A minibinder against a DUF72 domain-containing protein

The site on this DUF72 domain-containing protein poses a problem of mixed chemistry. Tyrosine, phenylalanine and tryptophan rings lie among charged and polar groups, so a binder has to cover greasy surface without stranding the groups that give up water as it docks. All structures and binding effects described here are computed, not measured.

Target sequence: MLKFKIGTSGYSYFWNEGKPTPLEWYIRQGFNTVEINATFYRFPMRTWIRAWSKTPEYFDFSIKVHRSITHYAMLSEKAFSLWMKFRERFRAIEDKITFWLFQLPPYFKYNRRNEIIVRRFFDELNLGCKAVVEFRDPRWWAHRDAITDIGIVFCSVDAPGLPRDIVVCSDTVYLRIHGKTTWYSYLYSRDELDEIFGRIIRSNAKVVYVYLNNDHGMLPNGRYLMELAGISRGNPSI

Starting binder, a helical protein of 75 residues: RPLTLEELFRRVREQMDDDDDDDDDDDARAALNAVVEAAFEFLEDLRDRNDDAYYAIRRALQRAGQDELLQIFFR

Co-folded model of the target and the binder:
């Protein structure tokens, strides 16, 4: 049985009506997961943790790791101590966190040295398939086995200038949709989403998480993907 | 005196382009980190004080095809 989860990168946007709260409104649209991106810019506030703890049992989180770990330290030895401090802030809701997203910057180019850094870092963290790494240098795709062989998830993307391969690790696909021809400001057509959905299905993954990061397209494209995946809007009992 | 946002982005681009020689270049890596951090601080402060200007900058980068800067700073 295929597990299919659909959410957006954050939930506080112009398309969110905010009632009774932004998070409650978001969930009522039928989204069954969310990728938290505010945590990339700052460690979480206690009020955020409290709000996230009140979500339904079926609802889970992917947490984008703080930029000090990925952009400043670039998974070096210093990143490990930063990670431990960051992770501790989520202790109260850790059972609701399915993924930790480590997005590296485009200047983190593929080379043998950086491959060793990544493999050592994730071996020490011992997160298994809860760790997701996203690269922004296309050369990493030719070396995806070095990442998937250690049991972590190689983040698939739909984005300008990057390979659009669906990468499966341990039966899991984690896909971020950034916009087909323009980063972020992009509304996908139904045909374009049908094509993406078809590639996901042909990958034979058993666990699929898709996060929309395409601004004004997030809500309408999310609704269509939920329809394709058979996720009911406004009635989670089915 | 504080750098302009244009000058911060120019410095990020220059550091990214200067990556192919010696792997013994800790000074260049430290300089890149410092410029990237300054750019993050500038953008985060701008968003807090003037959200319209922050998004105007993102739109300008999109129109200019500055995909690498968008990828670093804007999601």
């Amino acid at each position: 049985m295929l597990k299919f989860k659909i959410g957006t990168s954050g939930y506080s946007y112009f398309w969110n009506e905010g009632k009774p709260t932004p998070l409650e409104w978001y969930i009522r649209q039928g989204f069954n997961t969310v990728e938290i991106n505010a945590t990339f810019y700052r460690f979480p506030m206690r009020t955020w943790i409290r709000a996230w703890s009140k979500t339904p049992e079926y609802f889970d989180f992917s947490i984008k790791v703080h930029r000090s770990i990925t952009h400043y330290a670039m998974l070096s030895e210093k990143a490990f101590s930063l990670w431990m401090k960051f992770r501790e802030r989520f202790r109260a809701i850790e059972d609701k966190i399915t993924f930790w997203l480590f997005q590296l910057p485009p200047y983190f180019k593929y080379n043998r040295r950086n491959e060793i850094i990544v493999r050592r870092f994730f071996d020490e963290l011992n997160l298994g398939c809860k760790a997701v790494v996203e690269f922004r240098d296309p050369r990493w795709w030719a070396h995806r086995d070095a990442i998937t062989d250690i049991g972590i998830v190689f983040c698939s993307v739909d984005a300008p200038g990057l390979p659009r391969d669906i990468v499966v690790c341990s039966d899991t696909v984690y896909l971020r949709i950034h916009g087909k021809t323009t980063w972020y400001s992009y509304l996908y057509s139904r045909d374009e989403l049908d094509e993406i959905f078809g590639r996901i299905i042909r990958s034979n993954a058993k666990v699929v998480y898709v996060y929309l990061n395409n601004d004004h397209g997030m809500l309408p494209n999310g609704r269509y993907l939920m329809e394709l995946a058979g996720i009911s809007r406004g009635n989670p009992s089915i | 005196r504080p750098l302009t946002l244009e000058e911060l982005f120019r410095r990020v681009r220059e550091q990214m382009d200067d990556d192919d020689d010696d792997d013994d270049d800790d000074d260049a890596r430290a300089a890149l980190n410092a410029v990237v951090e300054a750019a993050f601080e500038f953008l985060e402060d701008l968003r807090d004080r003037n959200d319209d200007a922050y998004y105007a900058i993102r739109r300008a980068l999109q129109r200019a095809g500055q995909d690498e800067l968008l990828q670093i700073f804007f999601r």

Each trial makes substitutions in the parent, the best binder so far.

Trial 1. Arginine 58 to tryptophan comes with aspartate 67 to methionine. The arginine, on helix 3, forms a salt bridge with target Asp215, and the aspartate, on helix 4, rests against target Trp183. The pair is predicted to destabilize the complex severely. No reliable pose emerges. Losing the salt bridge is a plausible cause, though the two substitutions cannot be separated.

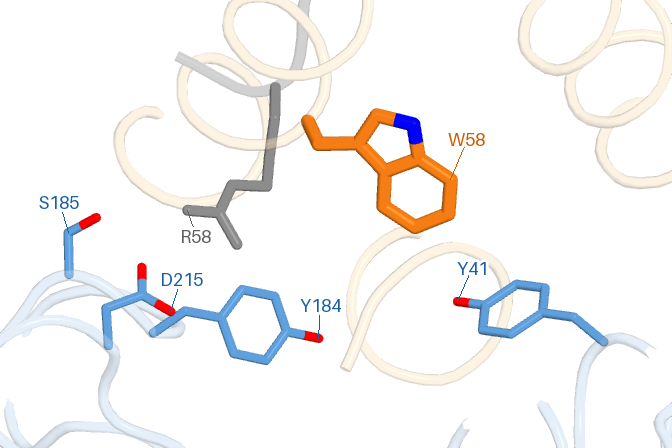
Arginine 58 to tryptophan, laid onto the parent's pose near target Tyr184 and Asp215, with the old side chain gray, the new one orange and target residues blue. In every panel, a dashed line is a polar contact in that particular model; a bond that most other predictions lack is treated as absent in the text.

Trial 2. The substitutions are valine 36 to leucine, isoleucine 72 to phenylalanine and phenylalanine 74 to tyrosine. The valine on helix 2 and the isoleucine on helix 4 both meet target Tyr107, while the phenylalanine grazes target Tyr41 and Tyr184. Against the parent, predicted binding is far worse. The binder cannot be placed with confidence. All three side chains grow, so crowding may be responsible.

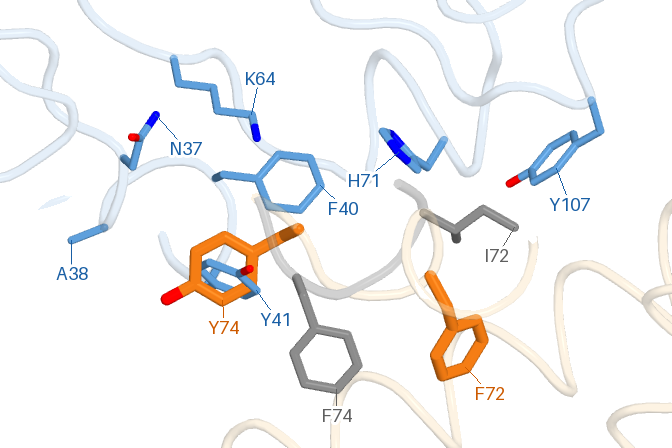
Phenylalanine 74 to tyrosine and isoleucine 72 to phenylalanine, laid onto the parent's pose near target Tyr41, His71 and Tyr107.

Trial 3. Aspartate 19 to glutamate accompanies phenylalanine 40 to methionine. The aspartate, on helix 1, only brushes target Lys109, while the phenylalanine, on helix 2, lies against target Phe40, Arg67 and His71. The combination appears highly detrimental to modelled binding. There is no trustworthy pose to inspect, but I suspect that a flexible methionine replaces a flat ring poorly among these planar groups.

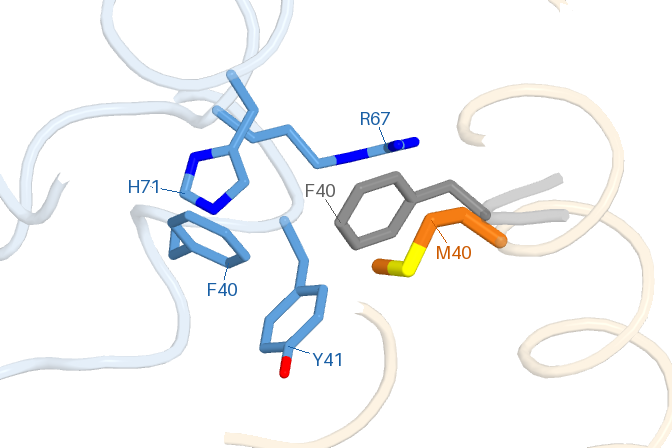
Binder phenylalanine 40 to methionine, with target Phe40, Tyr41, Arg67 and His71.

Trial 4. Helix 4 takes aspartate 67 to serine, isoleucine 72 to aspartate and phenylalanine 73 to serine. The aspartate touches target Trp183, the isoleucine covers target Pro106 and Tyr107, and the phenylalanine's backbone hydrogen-bonds to target Tyr41. Honestly, the prediction looks like a long step backward. No convincing complex forms, perhaps because two hydrophobic side chains disappear and a charge lands on nonpolar surface.

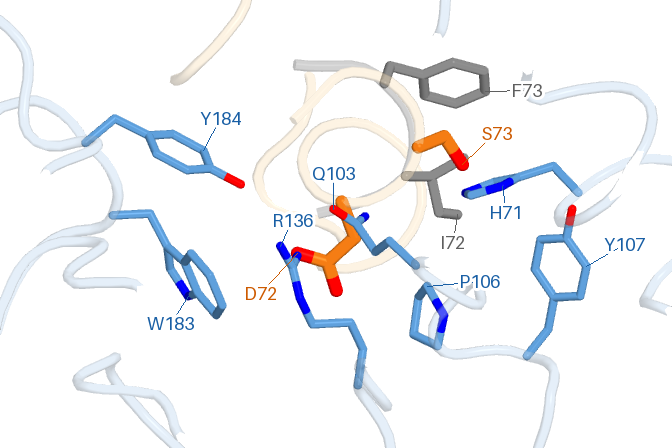
Isoleucine 72 to aspartate and phenylalanine 73 to serine, with target His71, Pro106 and Tyr107.

Trial 5. Arginine 58 to glutamate is paired with phenylalanine 73 to isoleucine. The old residues supply the salt bridge to target Asp215 and the backbone bond to target Tyr41. The expected strength of binding shrinks sharply. The pose is uncertain, although a carboxylate facing Asp215 would presumably turn attraction into repulsion.

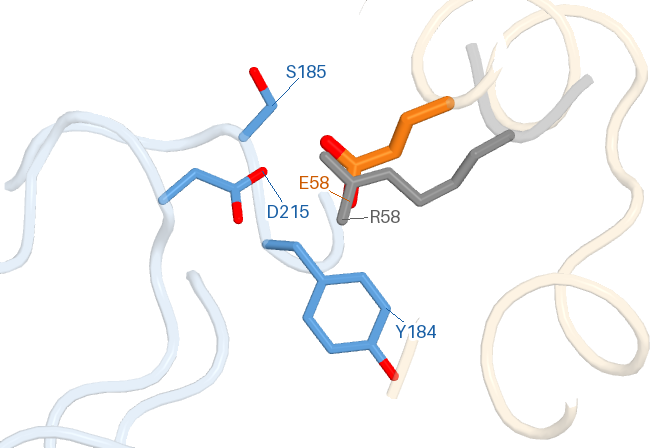
Arginine 58 to glutamate, with target Tyr184, Ser185 and Asp215.

Trial 6. Arginine 58 to serine comes with arginine 75 to tyrosine. Both arginines pair with target Asp215, and the second, at the binder's C terminus, also contacts target Tyr13, Arg136, Tyr184 and Asn213. The computation gives much weaker binding. It finds no dependable placement, possibly because Asp215 loses both cationic partners at once.

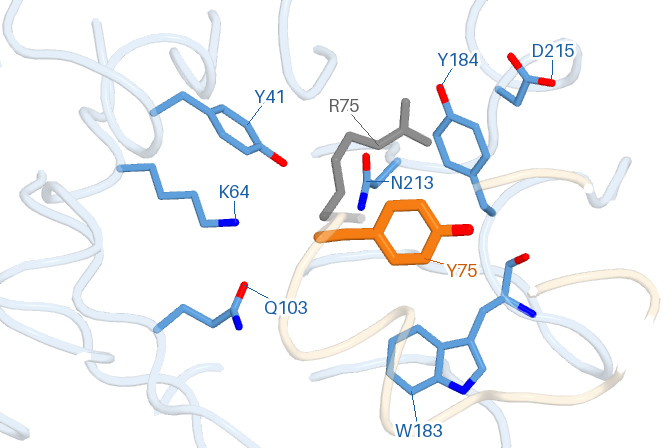
Arginine 75 to tyrosine, with target Tyr184, Asn213 and Asp215.

Trial 7. This variant combines glutamine 62 to asparagine, glutamine 71 to isoleucine and arginine 75 to serine. Binder Gln62, on helix 3, hydrogen-bonds to target Ser185 and the Trp183 backbone. Binder Gln71, on helix 4, sits against target Pro106, Arg136 and Trp183, and the arginine makes the contacts just described. Together they are predicted to destabilize the complex greatly. With no reliable pose, I can only suggest that shorter or branched side chains miss the old partners.

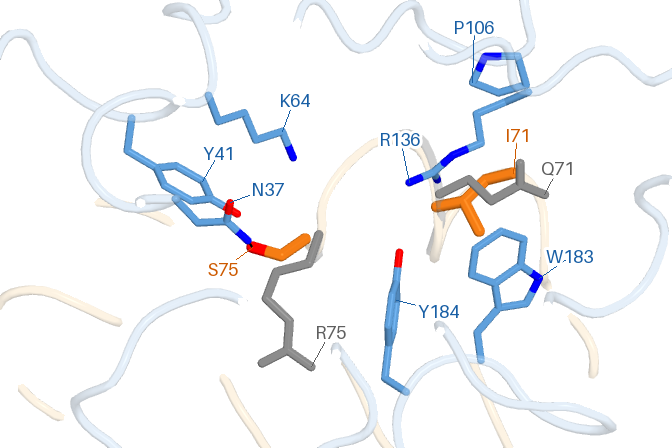
Arginine 75 to serine and glutamine 71 to isoleucine, with target Pro106, Arg136, Trp183 and Tyr184.

Trial 8. Arginine 29 to glutamine accompanies glutamine 71 to methionine. The arginine, on helix 2, touches target Met74 close to the positive charge of target Arg113, and the glutamine lies among target Pro106, Arg136 and Trp183. Compared with the parent, predicted binding is better, and both substitutions carry forward. The new residues keep the old packing partners, while binder Ile72 gains a backbone bond to target His71 and binder Leu70 settles against target Tyr184. Relief of charge repulsion is a reasonable explanation, though methionine may contribute.

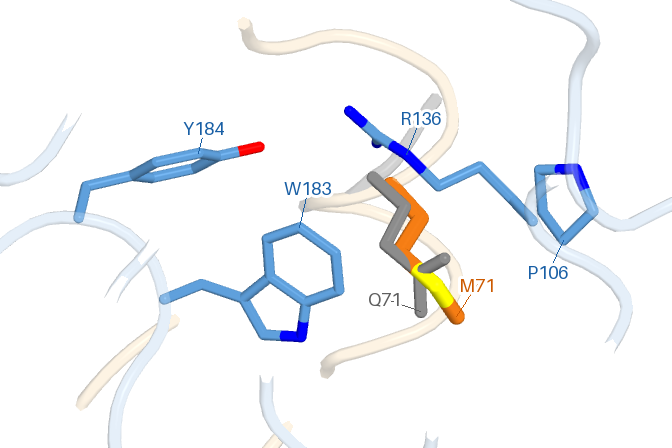
Glutamine 71 to methionine, with target Pro106, Arg136 and Trp183.

Trial 9. Glutamine 62 to arginine comes with methionine 71 to glutamine. The old glutamine bonds to target Trp183 and Ser185, and the methionine contacts target Pro106, Arg136 and Trp183. The pair appears strongly detrimental to predicted binding. Binder Arg62 merely skims the surface, without either hydrogen bond, and binder Gln71 keeps the packing but lacks the backbone bond to Arg136. Arginine may be too long for the close polar fit at 62.

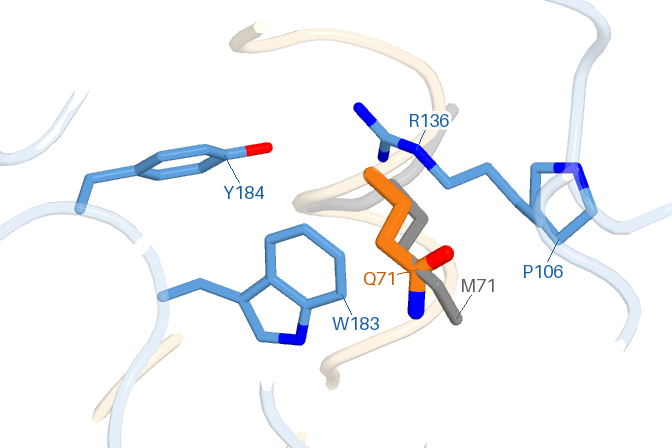
Methionine 71 to glutamine, with target Pro106, Arg136 and Trp183.

Trial 10. The substitutions are leucine 32 to phenylalanine, isoleucine 72 to proline and phenylalanine 73 to leucine. The first two positions touch target Tyr107, and the backbones of the last two bond to target His71 and Tyr41, respectively. Frankly, the modelled variant looks like a major setback. Its placement is unresolved. Proline lacks an amide hydrogen and could well distort the end of helix 4.

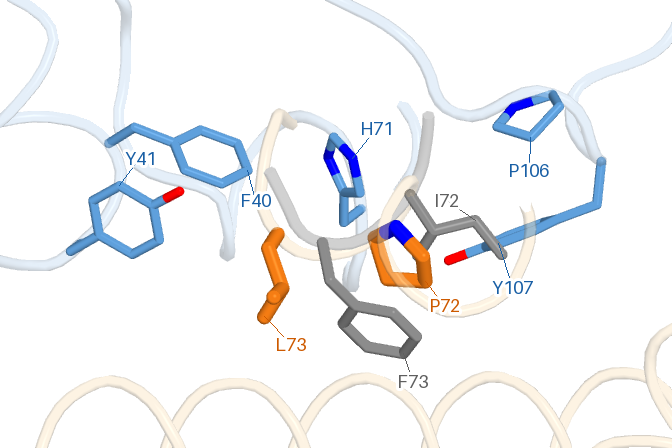
Isoleucine 72 to proline and phenylalanine 73 to leucine, laid onto the parent's pose near target Tyr41, His71 and Tyr107.

Trial 11. Valine 36 to alanine is paired with leucine 70 to tyrosine. The valine meets target Tyr107, and the leucine, on helix 4, holds target Tyr184 through packing and a backbone bond. The predicted strength of binding falls steeply. No credible pose results. Alanine may leave a gap, tyrosine may crowd its neighbours, or both.

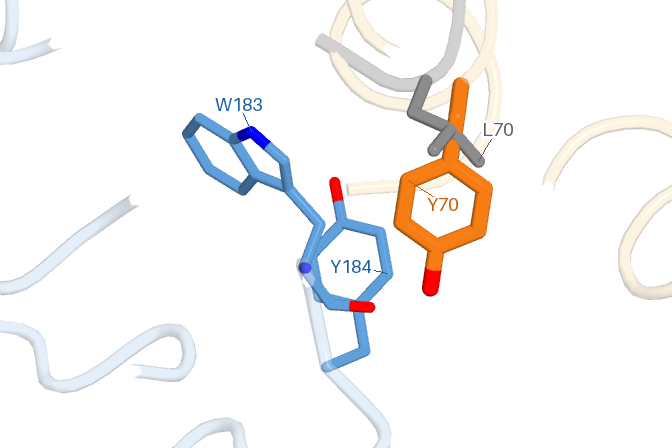
Leucine 70 to tyrosine, laid onto the parent's pose near target Trp183 and Tyr184.

Trial 12. This variant combines asparagine 33 to valine, glutamate 44 to aspartate and arginine 75 to glycine. On helix 2, the asparagine bonds to the backbone of target Tyr72, and the glutamate touches target Tyr41 and pairs with target Arg67. The arginine's partners include target Tyr13, Asn213 and Asp215. Computed binding is tighter, and all three substitutions enter the parent. Binder Val33 lies against Tyr72, Asp44 keeps the salt bridge, and the Gly75 backbone bonds to target Arg136, Tyr184 and Asn213. Binder Phe40 also reaches Tyr72, although binder Glu37 loses its bridge to Arg67 and Phe73 its bond to Tyr41. Added nonpolar contact and a more adaptable terminus may outweigh these losses.

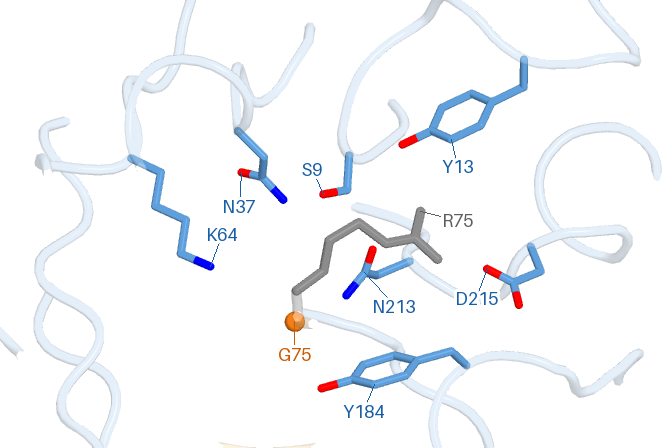
Arginine 75 to glycine, with target Tyr13, Tyr184, Asn213 and Asp215.

Trial 13. Valine 36 to phenylalanine comes with aspartate 67 to leucine and leucine 70 to glycine. The old residues contact target Tyr107, Trp183 and Tyr184, respectively. The set is predicted to destabilize the complex badly. No pose is secure. The ring may not fit beside Tyr107, and glycine within helix 4 could loosen it.

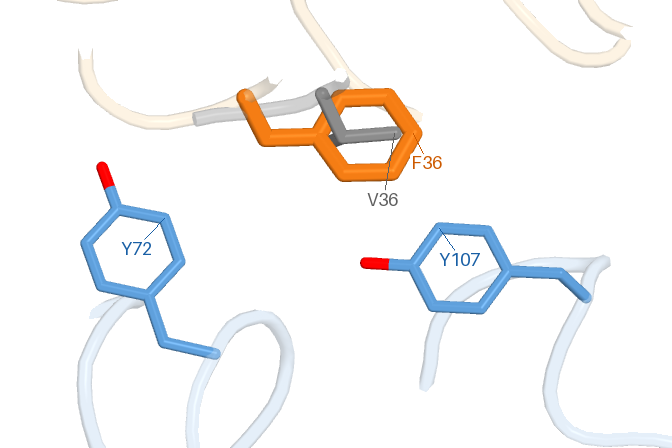
Valine 36 to phenylalanine, with target Tyr72 and Tyr107.

Trial 14. Aspartate 19 to alanine accompanies methionine 71 to glutamine. The aspartate has no persistent target contact, and the methionine sits against target Pro106, Arg136 and Trp183. Relative to the parent, modelled binding is better, and both substitutions are kept. Binder Gln71 retains the packing and hydrogen-bonds to Arg136. Binder Gln62 trades target Ser185 for Asp215, Phe73 regains its bond to target Tyr41, and Leu70 loses its bond to target Tyr184. Alanine might help by steadying an acidic stretch of helix 1. The same reversion at 71 occurs in trial 9, which points to Arg62 as the liability there, although the parents differ.

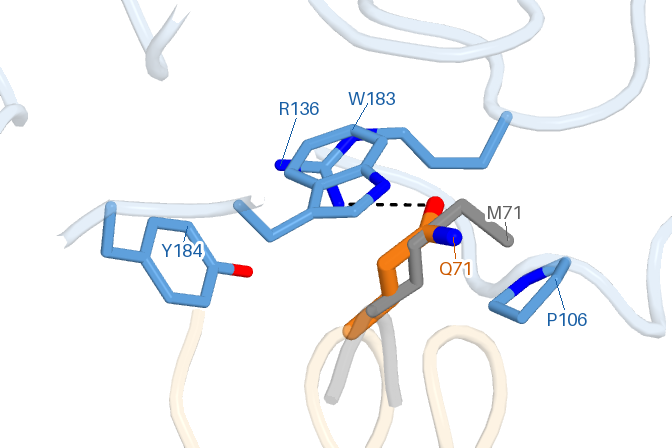
Methionine 71 to glutamine, with target Pro106, Arg136, Trp183 and Tyr184.

Trial 15. Helix 2 takes glutamate 37 to lysine and glutamate 41 to aspartate. The first leans on target Tyr72, and the second has no lasting contact. The pair appears roughly inconsequential for predicted binding, so the parent stays. Lysine keeps the Tyr72 contact and aspartate remains unengaged, suggesting that position 37 now contributes through its aliphatic stem more than its charge.

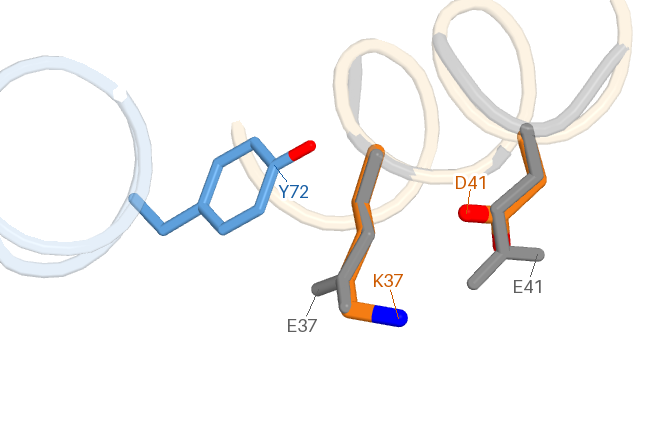
Glutamate 37 to lysine and glutamate 41 to aspartate, with target Tyr72.

Trial 16. The substitutions are leucine 32 to tyrosine, isoleucine 72 to leucine and phenylalanine 74 to isoleucine. The first two positions touch target Tyr107, the second also meets target Pro106, and the third grazes target Tyr41 and Tyr184. Honestly, this looks like a large step backward in predicted binding. Binder Tyr32 and Leu72 still reach Tyr107, and Ile74 rests on Tyr184, but Leu72 misses Pro106 and binder Val36 loses Tyr107. I infer that this cluster depends on shape as well as hydrophobicity.

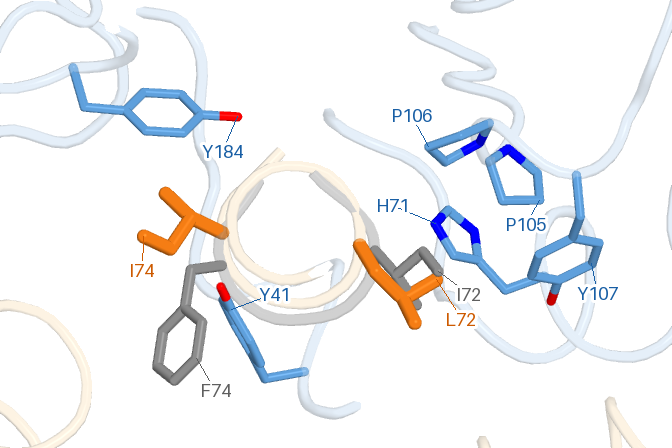
Isoleucine 72 to leucine and phenylalanine 74 to isoleucine, with target Pro106, Tyr107 and Tyr184.

Trial 17. Methionine 16 to isoleucine comes with glutamate 37 to methionine and phenylalanine 40 to valine. The helix 1 methionine touches target Tyr107, the glutamate meets target Tyr72, and the phenylalanine spans target Phe40, Arg67, His71 and Tyr72. The expected strength of binding drops greatly. Binder Ile16 scarcely reaches Tyr107, while Met37 and Val40 contact only Tyr72. Losing the ring's broad coverage seems the likeliest cause, consistent with trial 3, though neither trial isolates it.

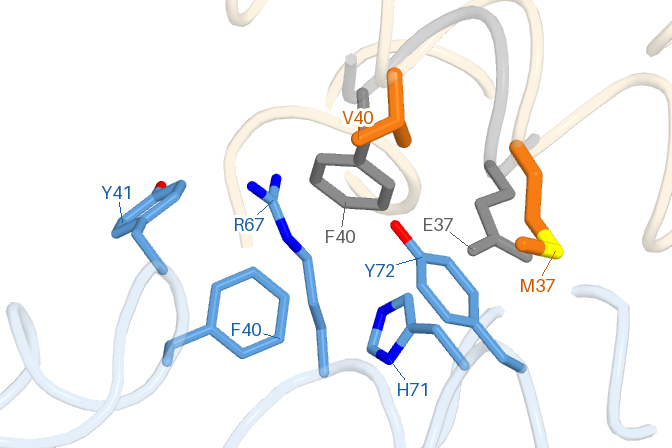
Binder phenylalanine 40 to valine and glutamate 37 to methionine, with target Phe40, Arg67, His71 and Tyr72.

The best design is that of trial 14, which has a confidently modelled interface and is predicted to bind far better than the start. It carries aspartate 19 to alanine, arginine 29 to glutamine, asparagine 33 to valine, glutamate 44 to aspartate and arginine 75 to glycine, with position 71 back at glutamine.

Final sequence: RPLTLEELFRRVREQMDDADDDDDDDDAQAALVAVVEAAFEFLDDLRDRNDDAYYAIRRALQRAGQDELLQIFFG

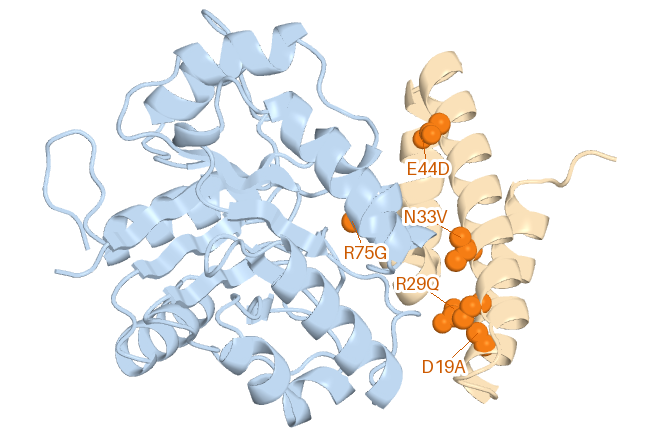
The whole final complex, with the target pale blue, the binder pale orange and side chains that differ from the start as orange spheres.

Because every trial changes several residues, the preferences of single positions are inferences. The predictions favor closely fitted nonpolar side chains on the target's rings: binder Met16, Leu32, Val36 and Ile72 around target Tyr107, binder Val33 on target Tyr72, and binder Leu70 on target Tyr184. They also favor an aromatic ring at binder position 40, spanning target Phe40, Arg67, His71 and Tyr72.

Among polar contacts, they favor binder Arg58 opposite target Asp215, an acid at 44 opposite target Arg67, and a neutral residue at 29 near target Arg113. Glutamine suits binder position 62, glutamine or methionine fits 71, and glycine at 75 can serve through backbone bonds alone. Position 37 tolerates either charge in the final background. The predictions argue against reshaping the side chains around Tyr107, removing the ring at 40 or the positive charge at 58, and putting proline or glycine within helix 4.